# Designing a nanobody against bat PATE1

The target is prostate and testis expressed 1 (PATE1) from a bat. The site lies mostly on β-strands, where aromatic and aliphatic side chains sit beside a histidine and a loop lysine.

Target sequence: MDRSLLRGLPVLFCCFRVLSGSFLDREYADSVQCTMCHIKFPGQKCTKGRGICFATTEEACTVGTIVKSDGTPWLTFMGCLKNCANVNNIKWSIYFVNFQCCRSHHFCNEQI

Starting nanobody: EVQLVESGGGLVQAGGSLRLSCVASGITVEDSFLAWYRQPPGNERDWVATIIAEFAFYADSVKGRFTVSRDNAKNTLYLQMNSLEPEDTATYYCWDTFNDIWGQGTLVTVSS

Structure prediction before any mutation:
């Protein structure tokens, strides 16, 4: 059986590579893909830092909003945040910061 | 006039550590939306890390290895870089997003 040889070094090697690839792919399946935007002004597309980040099991997709003291939204950022929690009105200098978090599906923070 | 001055770059072996500093004047780092970017040789600037209020955000390539922080008393932004890899070789910049001001950069070279 020359082809199955084929005794299997070539076949064994190919199967091993396939299994290794599949195993690595399963490890990535636990990650949630998130929209990344470093700066976004109200009513506009992402101005700087548009991309994708992969949230680890300790992270979630987030949308953060910086709000001026008069309540006017100033700018928004999006990304992956460790220990993300929905919080409002975190005081920071003369601003307030709000965070919304999600892990429900890929790019869930795009629509927040 | 806002100025950002980076320092702490240099040549380091793979697996090593460096701490970069960004000393600010004309702004207060506590009240600022600051970020670290890096520019590998021959490439565009890539986002590395951002700090907003009490929260830190990291690019996927540096999570678990880099830590951004600030010292409000010294008006300084820090980037602690551990487990450095040759791919971390770049000029590192701090950026004040509110004023769109960049520092002049500090070169980090990681050799194998």
């Amino acid at each position: 059986m020359d082809r199955s040889l084929l005794r299997g070094l070539p076949v064994l090697f190919c199967c091993f590579r396939v299994l290794s690839g599949s195993f690595l792919d399963r490890e990535y399946a636990d990650s949630v893909q998130c929209t990344m935007c470093h700066i976004k002004f109200p009513g506009q597309k992402c101005t700087k830092g548009r991309g994708i980040c992969f949230a680890t099991t300790e992270e979630a997709c987030t949308v953060g909003t910086i709000v001026k003291s008069d309540g006017t939204p100033w700018l928004t950022f999006m990304g992956c945040l460790k220990n993300c929690a929905n919080v409002n009105n975190i005081k920071w200098s003369i601003y307030f910061v709000n965070f919304q978090c999600c892990r429900s599906h890929h790019f869930c923070n795009e629509q927040i | 006039e806002v100025q950002l001055v980076e320092s702490g770059g240099g040549l380091v072996q793979a697996g090593g550590s460096l701490r970069l500093s960004c000393v600010a004047s004309g702004i207060t780092v506590e009240d600022s939306f600051l970020a670290w970017y890096r520019q590998p040789p021959g490439n565009e600037r890539d986002w590395v890390a951002t700090i907003i209020a009490e929260f830190a955000f990291y690019a996927d390539s540096v999570k678990g290895r880099f830590t951004v922080s600030r010292d409000n008393a010294k008006n300084t932004l820090y980037l602690q870089m551990n487990s450095l890899e040759p791919e971390d070789t770049a000029t590192y910049y701090c950026w004040d997003t509110f004023n769109d001001i960049w520092g002049q950069g500090t070169l980090v070279t990681v050799s194998s």

Numbering runs sequentially along each chain, without an antibody scheme. All structures and binding effects here are computed predictions, and none comes from the bench. Each design is compared with the incumbent, the best so far, which stays unless replaced.

## The CDR loops around target Trp92

D31E, A53M and W95L together are favored by the calculation and give a new incumbent. Binder Ala53 touches only target Trp92, whereas the longer Met also reaches Ile90 and Val97, plausibly filling out a hydrophobic patch. Glu31 stays against target Ser93 without the hydrogen bond, and Leu95 keeps target Lys48 but gives up His38 and Ile39.

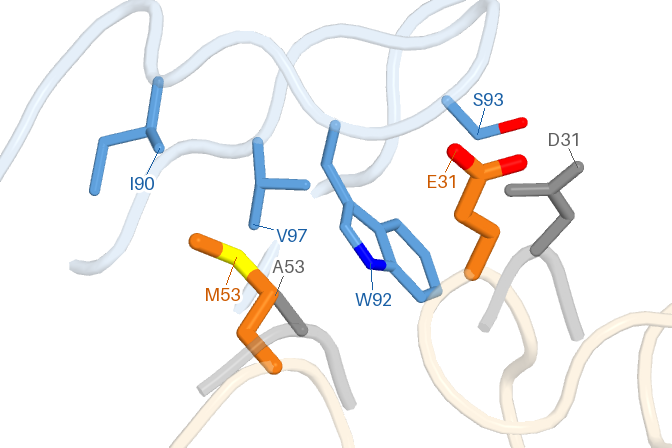
A53M and D31E by target Ile90, Trp92, Ser93 and Val97, with old side chains gray, new ones orange and target residues blue. Throughout, dashed lines are the polar contacts of just the one model drawn; some don't hold up in repeat predictions, and the text doesn't count them.

I52Y with M53Y is expected to hurt. The nanobody adopts a different pose: both tyrosines leave the target's Trp92 patch and hydrogen-bond to His38, Tyr52 through that residue's backbone. The paired rings may be too bulky for the original seat.

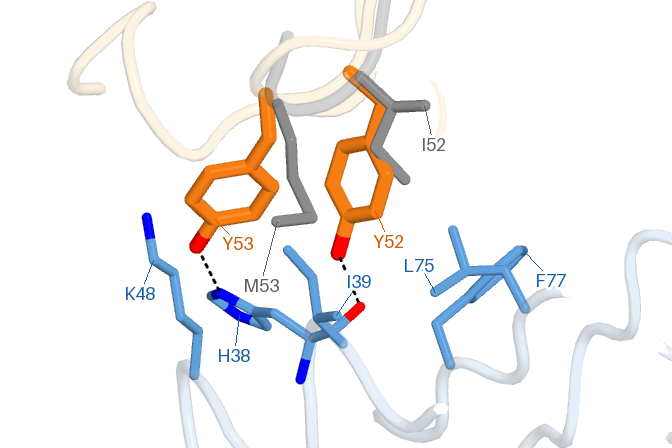
M53Y and I52Y with target His38, Ile39 and Lys48, the old binder laid onto the new pose.

Combining I52F, F98K and D100E is predicted to destabilize the complex greatly. Binder Phe98 lies among target Ile66, Trp74, Leu75, Trp92 and Tyr95, while Lys retains only Trp74. A charge in that greasy pocket is the likeliest culprit. Phe52 trades target Ile66 for Val97, and Glu100 preserves the salt bridge to target Lys48.

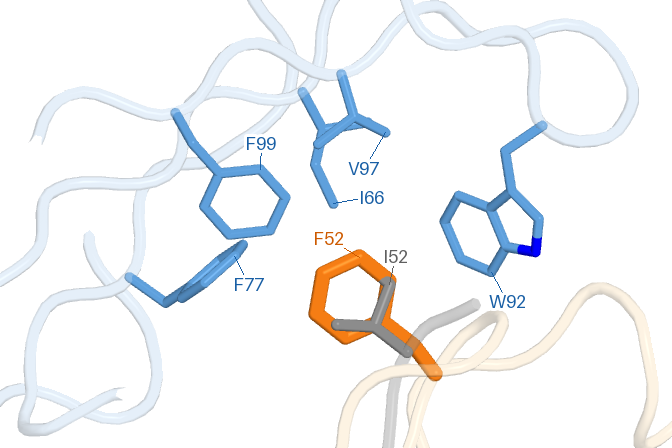
I52F among target Ile66, Phe77, Trp92 and Val97.

F33D plus F55Y is strongly disfavored by the calculation, which finds no reliable pose. In the incumbent, binder Phe33 covers target His38, Leu75 and Phe77, and Phe55 meets Leu81 and Phe99. Burying a carboxylate at 33 would presumably cost more than adding a hydroxyl at 55.

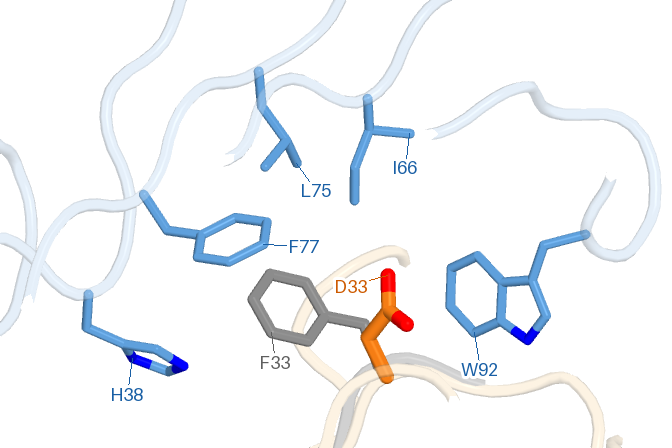
F33D near target His38, Leu75 and Phe77, laid onto the earlier design's pose.

E31L and I52L are jointly expected to hurt. Leu31 still meets target Ser93, and Leu52 still meets Ile66, Phe77 and Trp92. Binder Phe98 loses target Ile66 while Phe33 gains Ile39, so the contacts offer no clear explanation.

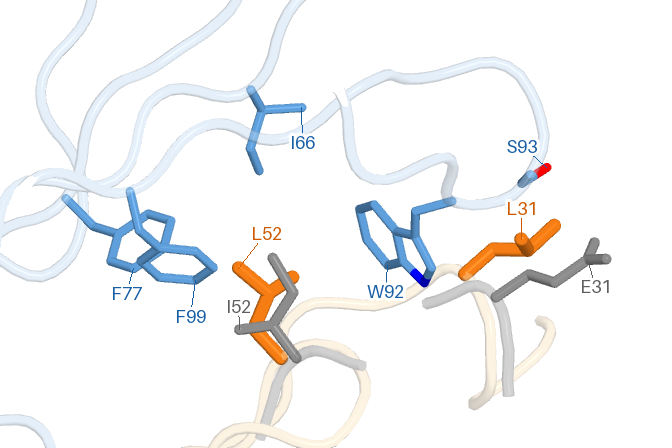
I52L and E31L beside target Ile66, Phe77, Trp92 and Ser93.

A design carrying E31S, F57V and F98Y is predicted to destabilize the complex severely, with no dependable pose. Valine probably cannot cover target Thr62, Phe77, Cys80 and Leu81 as binder Phe57 does, and the hydroxyl of Tyr98 may suit its pocket poorly. Ser31's effect beside target Ser93 is unknown.

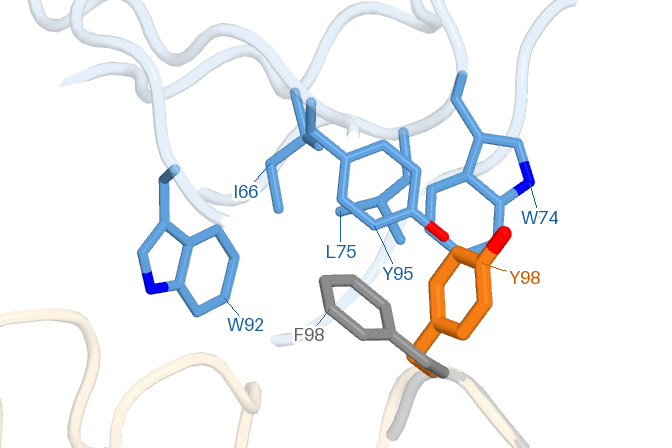
F98Y near target Trp74, Leu75, Trp92 and Tyr95, laid onto the earlier design's pose.

I52W with F98I is disfavored by the calculation. Trp52 extends to target Val97 and Phe99, but Ile98 loses Ile66 and Tyr95. Binder Glu30's backbone hydrogen bond to target Trp92 also disappears, along with other CDR1 contacts, suggesting that the indole crowds its neighbors.

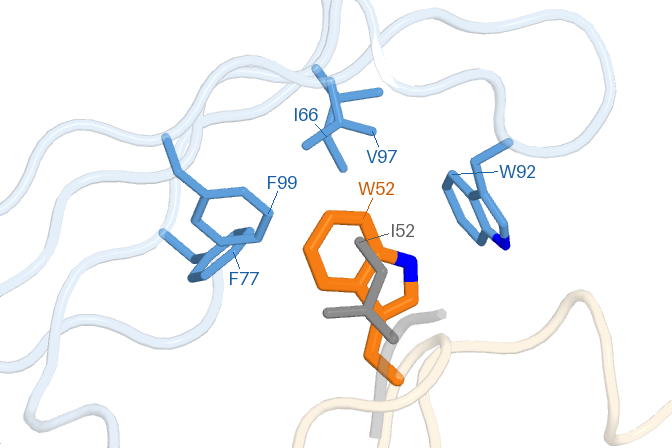
I52W among target Phe77, Trp92, Val97 and Phe99.

## The Phe77 and Leu81 face and neighboring His38

F33M with F55Y is predicted to stabilize the complex, and this becomes the incumbent. Met33 keeps target Phe77 but releases His38 and Leu75, while Tyr55 meets Leu81 and Phe99 just as Phe did. The contacts don't explain the gain, though flexible Met may fit more easily. Tyr55's presence here points to Asp33 as the earlier problem.

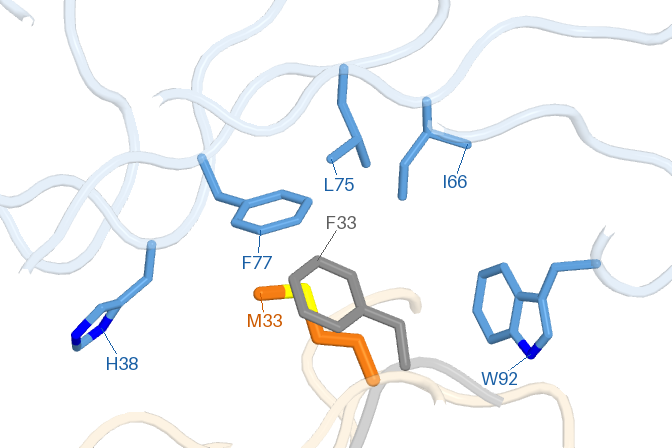
F33M beside target His38, Leu75 and Phe77.

M33F and A56I together are expected to hurt badly. The restored ring adds target Ile66 and Leu75 to Phe77, and binder position 56 only grazes target Leu81 either way. Broader contact does not guarantee a better prediction, and the cause is unclear.

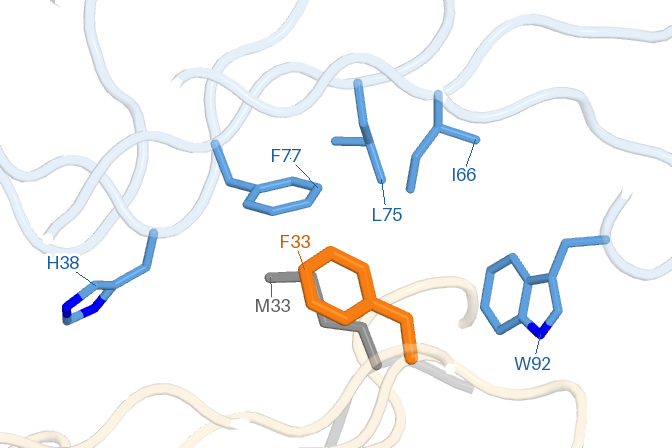
M33F near target Ile66, Leu75 and Phe77.

The calculation strongly disfavors M33H with D100W. His33 leaves target Phe77 for His38, while Trp100 lies against target Ile39 and Lys48 without Asp's salt bridge. Either the lost hydrophobic contact or the lost charge pair could be responsible.

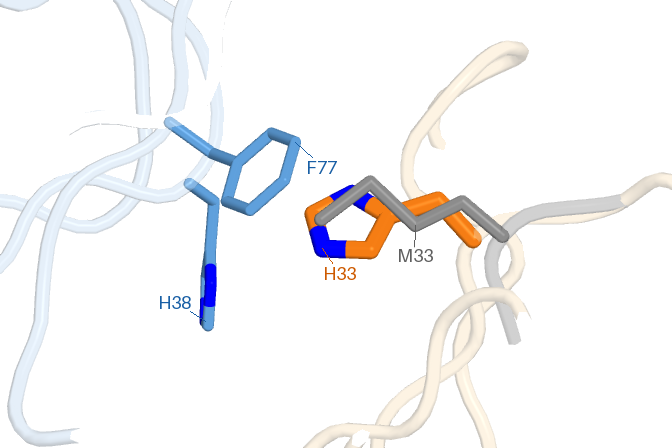
M33H with target His38 and Phe77.

E31D plus A56L is expected to help, and both changes enter the incumbent. Asp31 still rests on target Ser93, and Leu56 hardly reaches Leu81. The benefit may be indirect, since binder Tyr37 and Thr50 now lean on target His38, with Tyr37 also reaching Lys48.

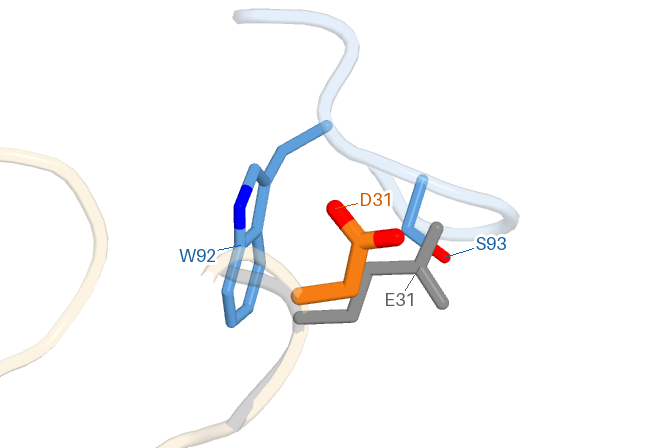
E31D beside target Trp92 and Ser93.

Y55L, L56M and T97L are predicted to destabilize the complex substantially. Leu55 keeps target Leu81 and Phe99, and Met56 remains peripheral. Leu97, however, cannot make Thr's hydrogen bond to target His38, and binder Tyr37 and Thr50 lose their packing there too.

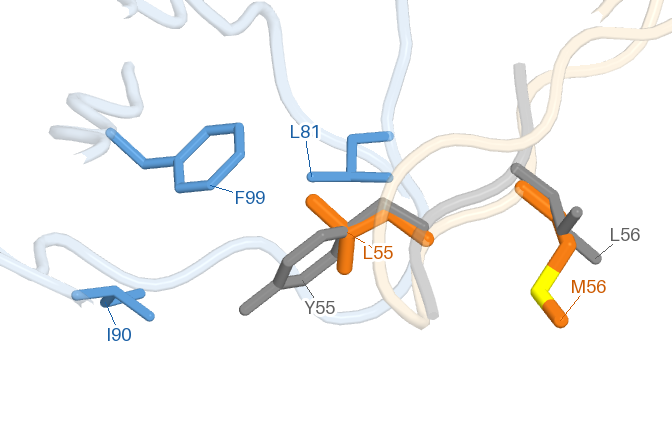
Y55L and L56M near target Leu81, Ile90 and Phe99.

S32Y, Y55F and T97V together are strongly disfavored by the calculation. Binder position 32 still only brushes target Trp92, and Phe55 keeps Tyr's partners. Val97 resembles Thr without its hydroxyl, and it holds target Ile39 but loses His38. That repeated loss suggests the hydrogen bond matters, although both designs also remove Tyr55.

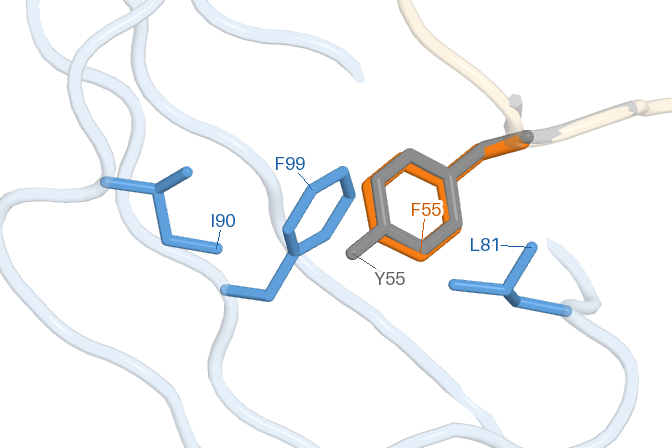
Y55F beside target Leu81, Ile90 and Phe99.

## CDR3 between target Lys48 and Trp74

Pairing M33F with L95I is expected to hurt considerably. Phe33 touches target Phe77 as Met does, but Ile95 loses Lys48 and finds no lasting partner. Binder Thr97's hydrogen bond to target His38 goes too, so β-branching at 95 may unsettle this edge.

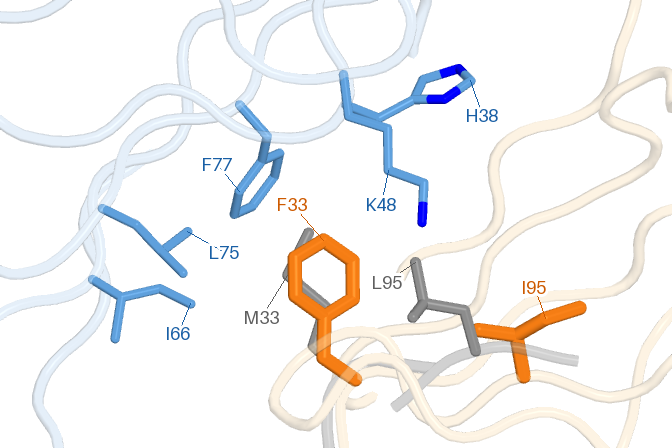
M33F and L95I with target His38, Lys48 and Phe77.

Y55F with F98L is predicted to destabilize the complex markedly. Phe55 retains target Leu81 and Phe99, while Leu98 holds only Trp92 from the pocket that Phe filled. An underfilled pocket or the missing hydroxyl at 55 could be the cause.

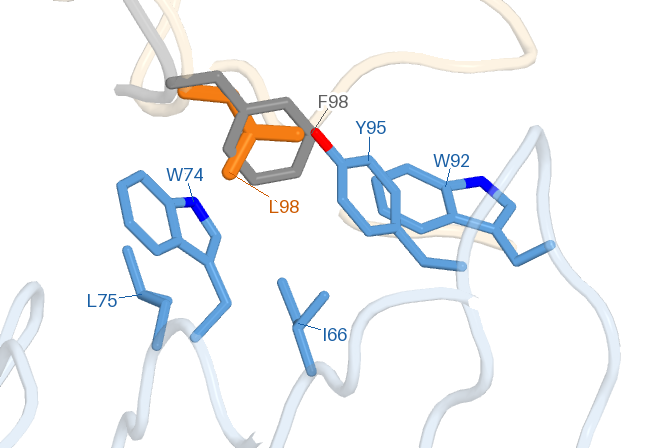
F98L among target Ile66, Trp74, Leu75, Trp92 and Tyr95.

L95F with F98L is favored by the calculation and takes over as the incumbent. Phe95 adds target His38 and Ile39 to Lys48, much like the original Trp. Leu98 now touches target Trp74, Trp92 and Tyr95, so its fit seems to depend on the accompanying binder residues, Phe95 and Tyr55.

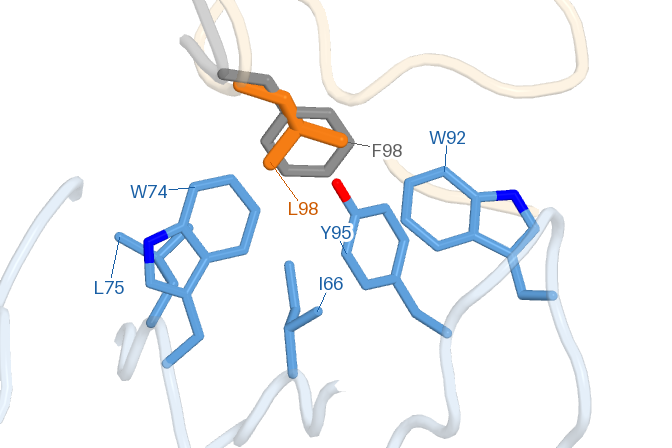
F98L with target Trp74, Trp92 and Tyr95.

L56V and L98I are expected to hurt. Val56 stays marginal to target Leu81, while Ile98 keeps Trp74 and gains Leu75 but loses Trp92 and Tyr95. The branch point may steer it away from those rings. Framework packing against target His38 also recedes.

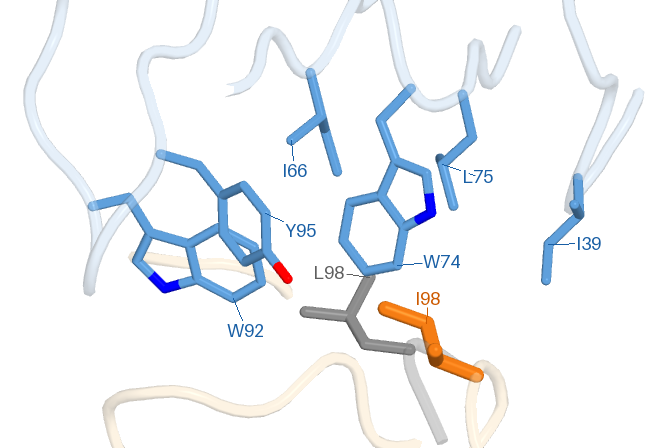
L98I near target Trp74, Leu75, Trp92 and Tyr95.

The calculation heavily disfavors M33S, F95Y and D100S together. Ser33 loses target Leu75 and Phe77, Tyr95 of the binder keeps only target Ile39, and Ser100 forfeits the Lys48 salt bridge. Each removes contacts, so the blame cannot be divided.

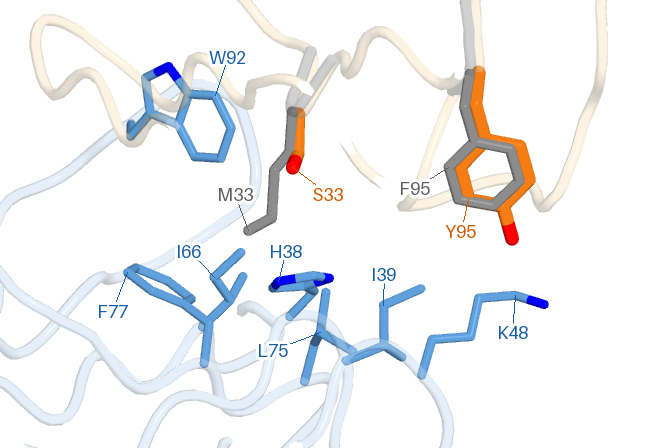
F95Y and M33S with target His38, Ile39, Lys48 and Phe77.

## The whole interface

The best design overall carries F33M, A53M, F55Y, A56L, W95F and F98L, with binder position 31 back at Asp. It is strongly favored over the start by the calculation, and its interface is confidently predicted.

Final nanobody: EVQLVESGGGLVQAGGSLRLSCVASGITVEDSMLAWYRQPPGNERDWVATIIMEYLFYADSVKGRFTVSRDNAKNTLYLQMNSLEPEDTATYYCFDTLNDIWGQGTLVTVSS

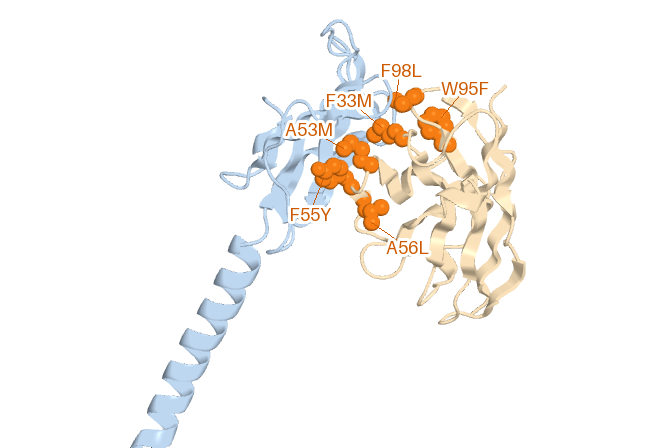
The final complex, target pale blue and binder pale orange, with side chains that differ from the start as orange spheres.

Because changes always come in groups, individual preferences are inferences. On the target's hydrophobic face, the predictions favor moderately sized nonpolar binder residues: Met33 and Ile52 against Phe77, Met53 against Ile90, Trp92 and Val97, and Leu98 by Trp74 and Tyr95 when paired with Phe95. Binder rings Tyr55 and Phe57 cover the region around target Leu81.

Around target His38 and Lys48, they favor Phe95 for packing, Thr97 for a hydrogen bond and Asp100 for a salt bridge. The framework contributes too, with binder Tyr37, Trp47 and Thr50 at target His38 and Lys63 paired with target Glu59.

They argue against polar or charged side chains at binder positions 33 and 98, aromatics at 52, and losing the hydroxyls at 55 and 97.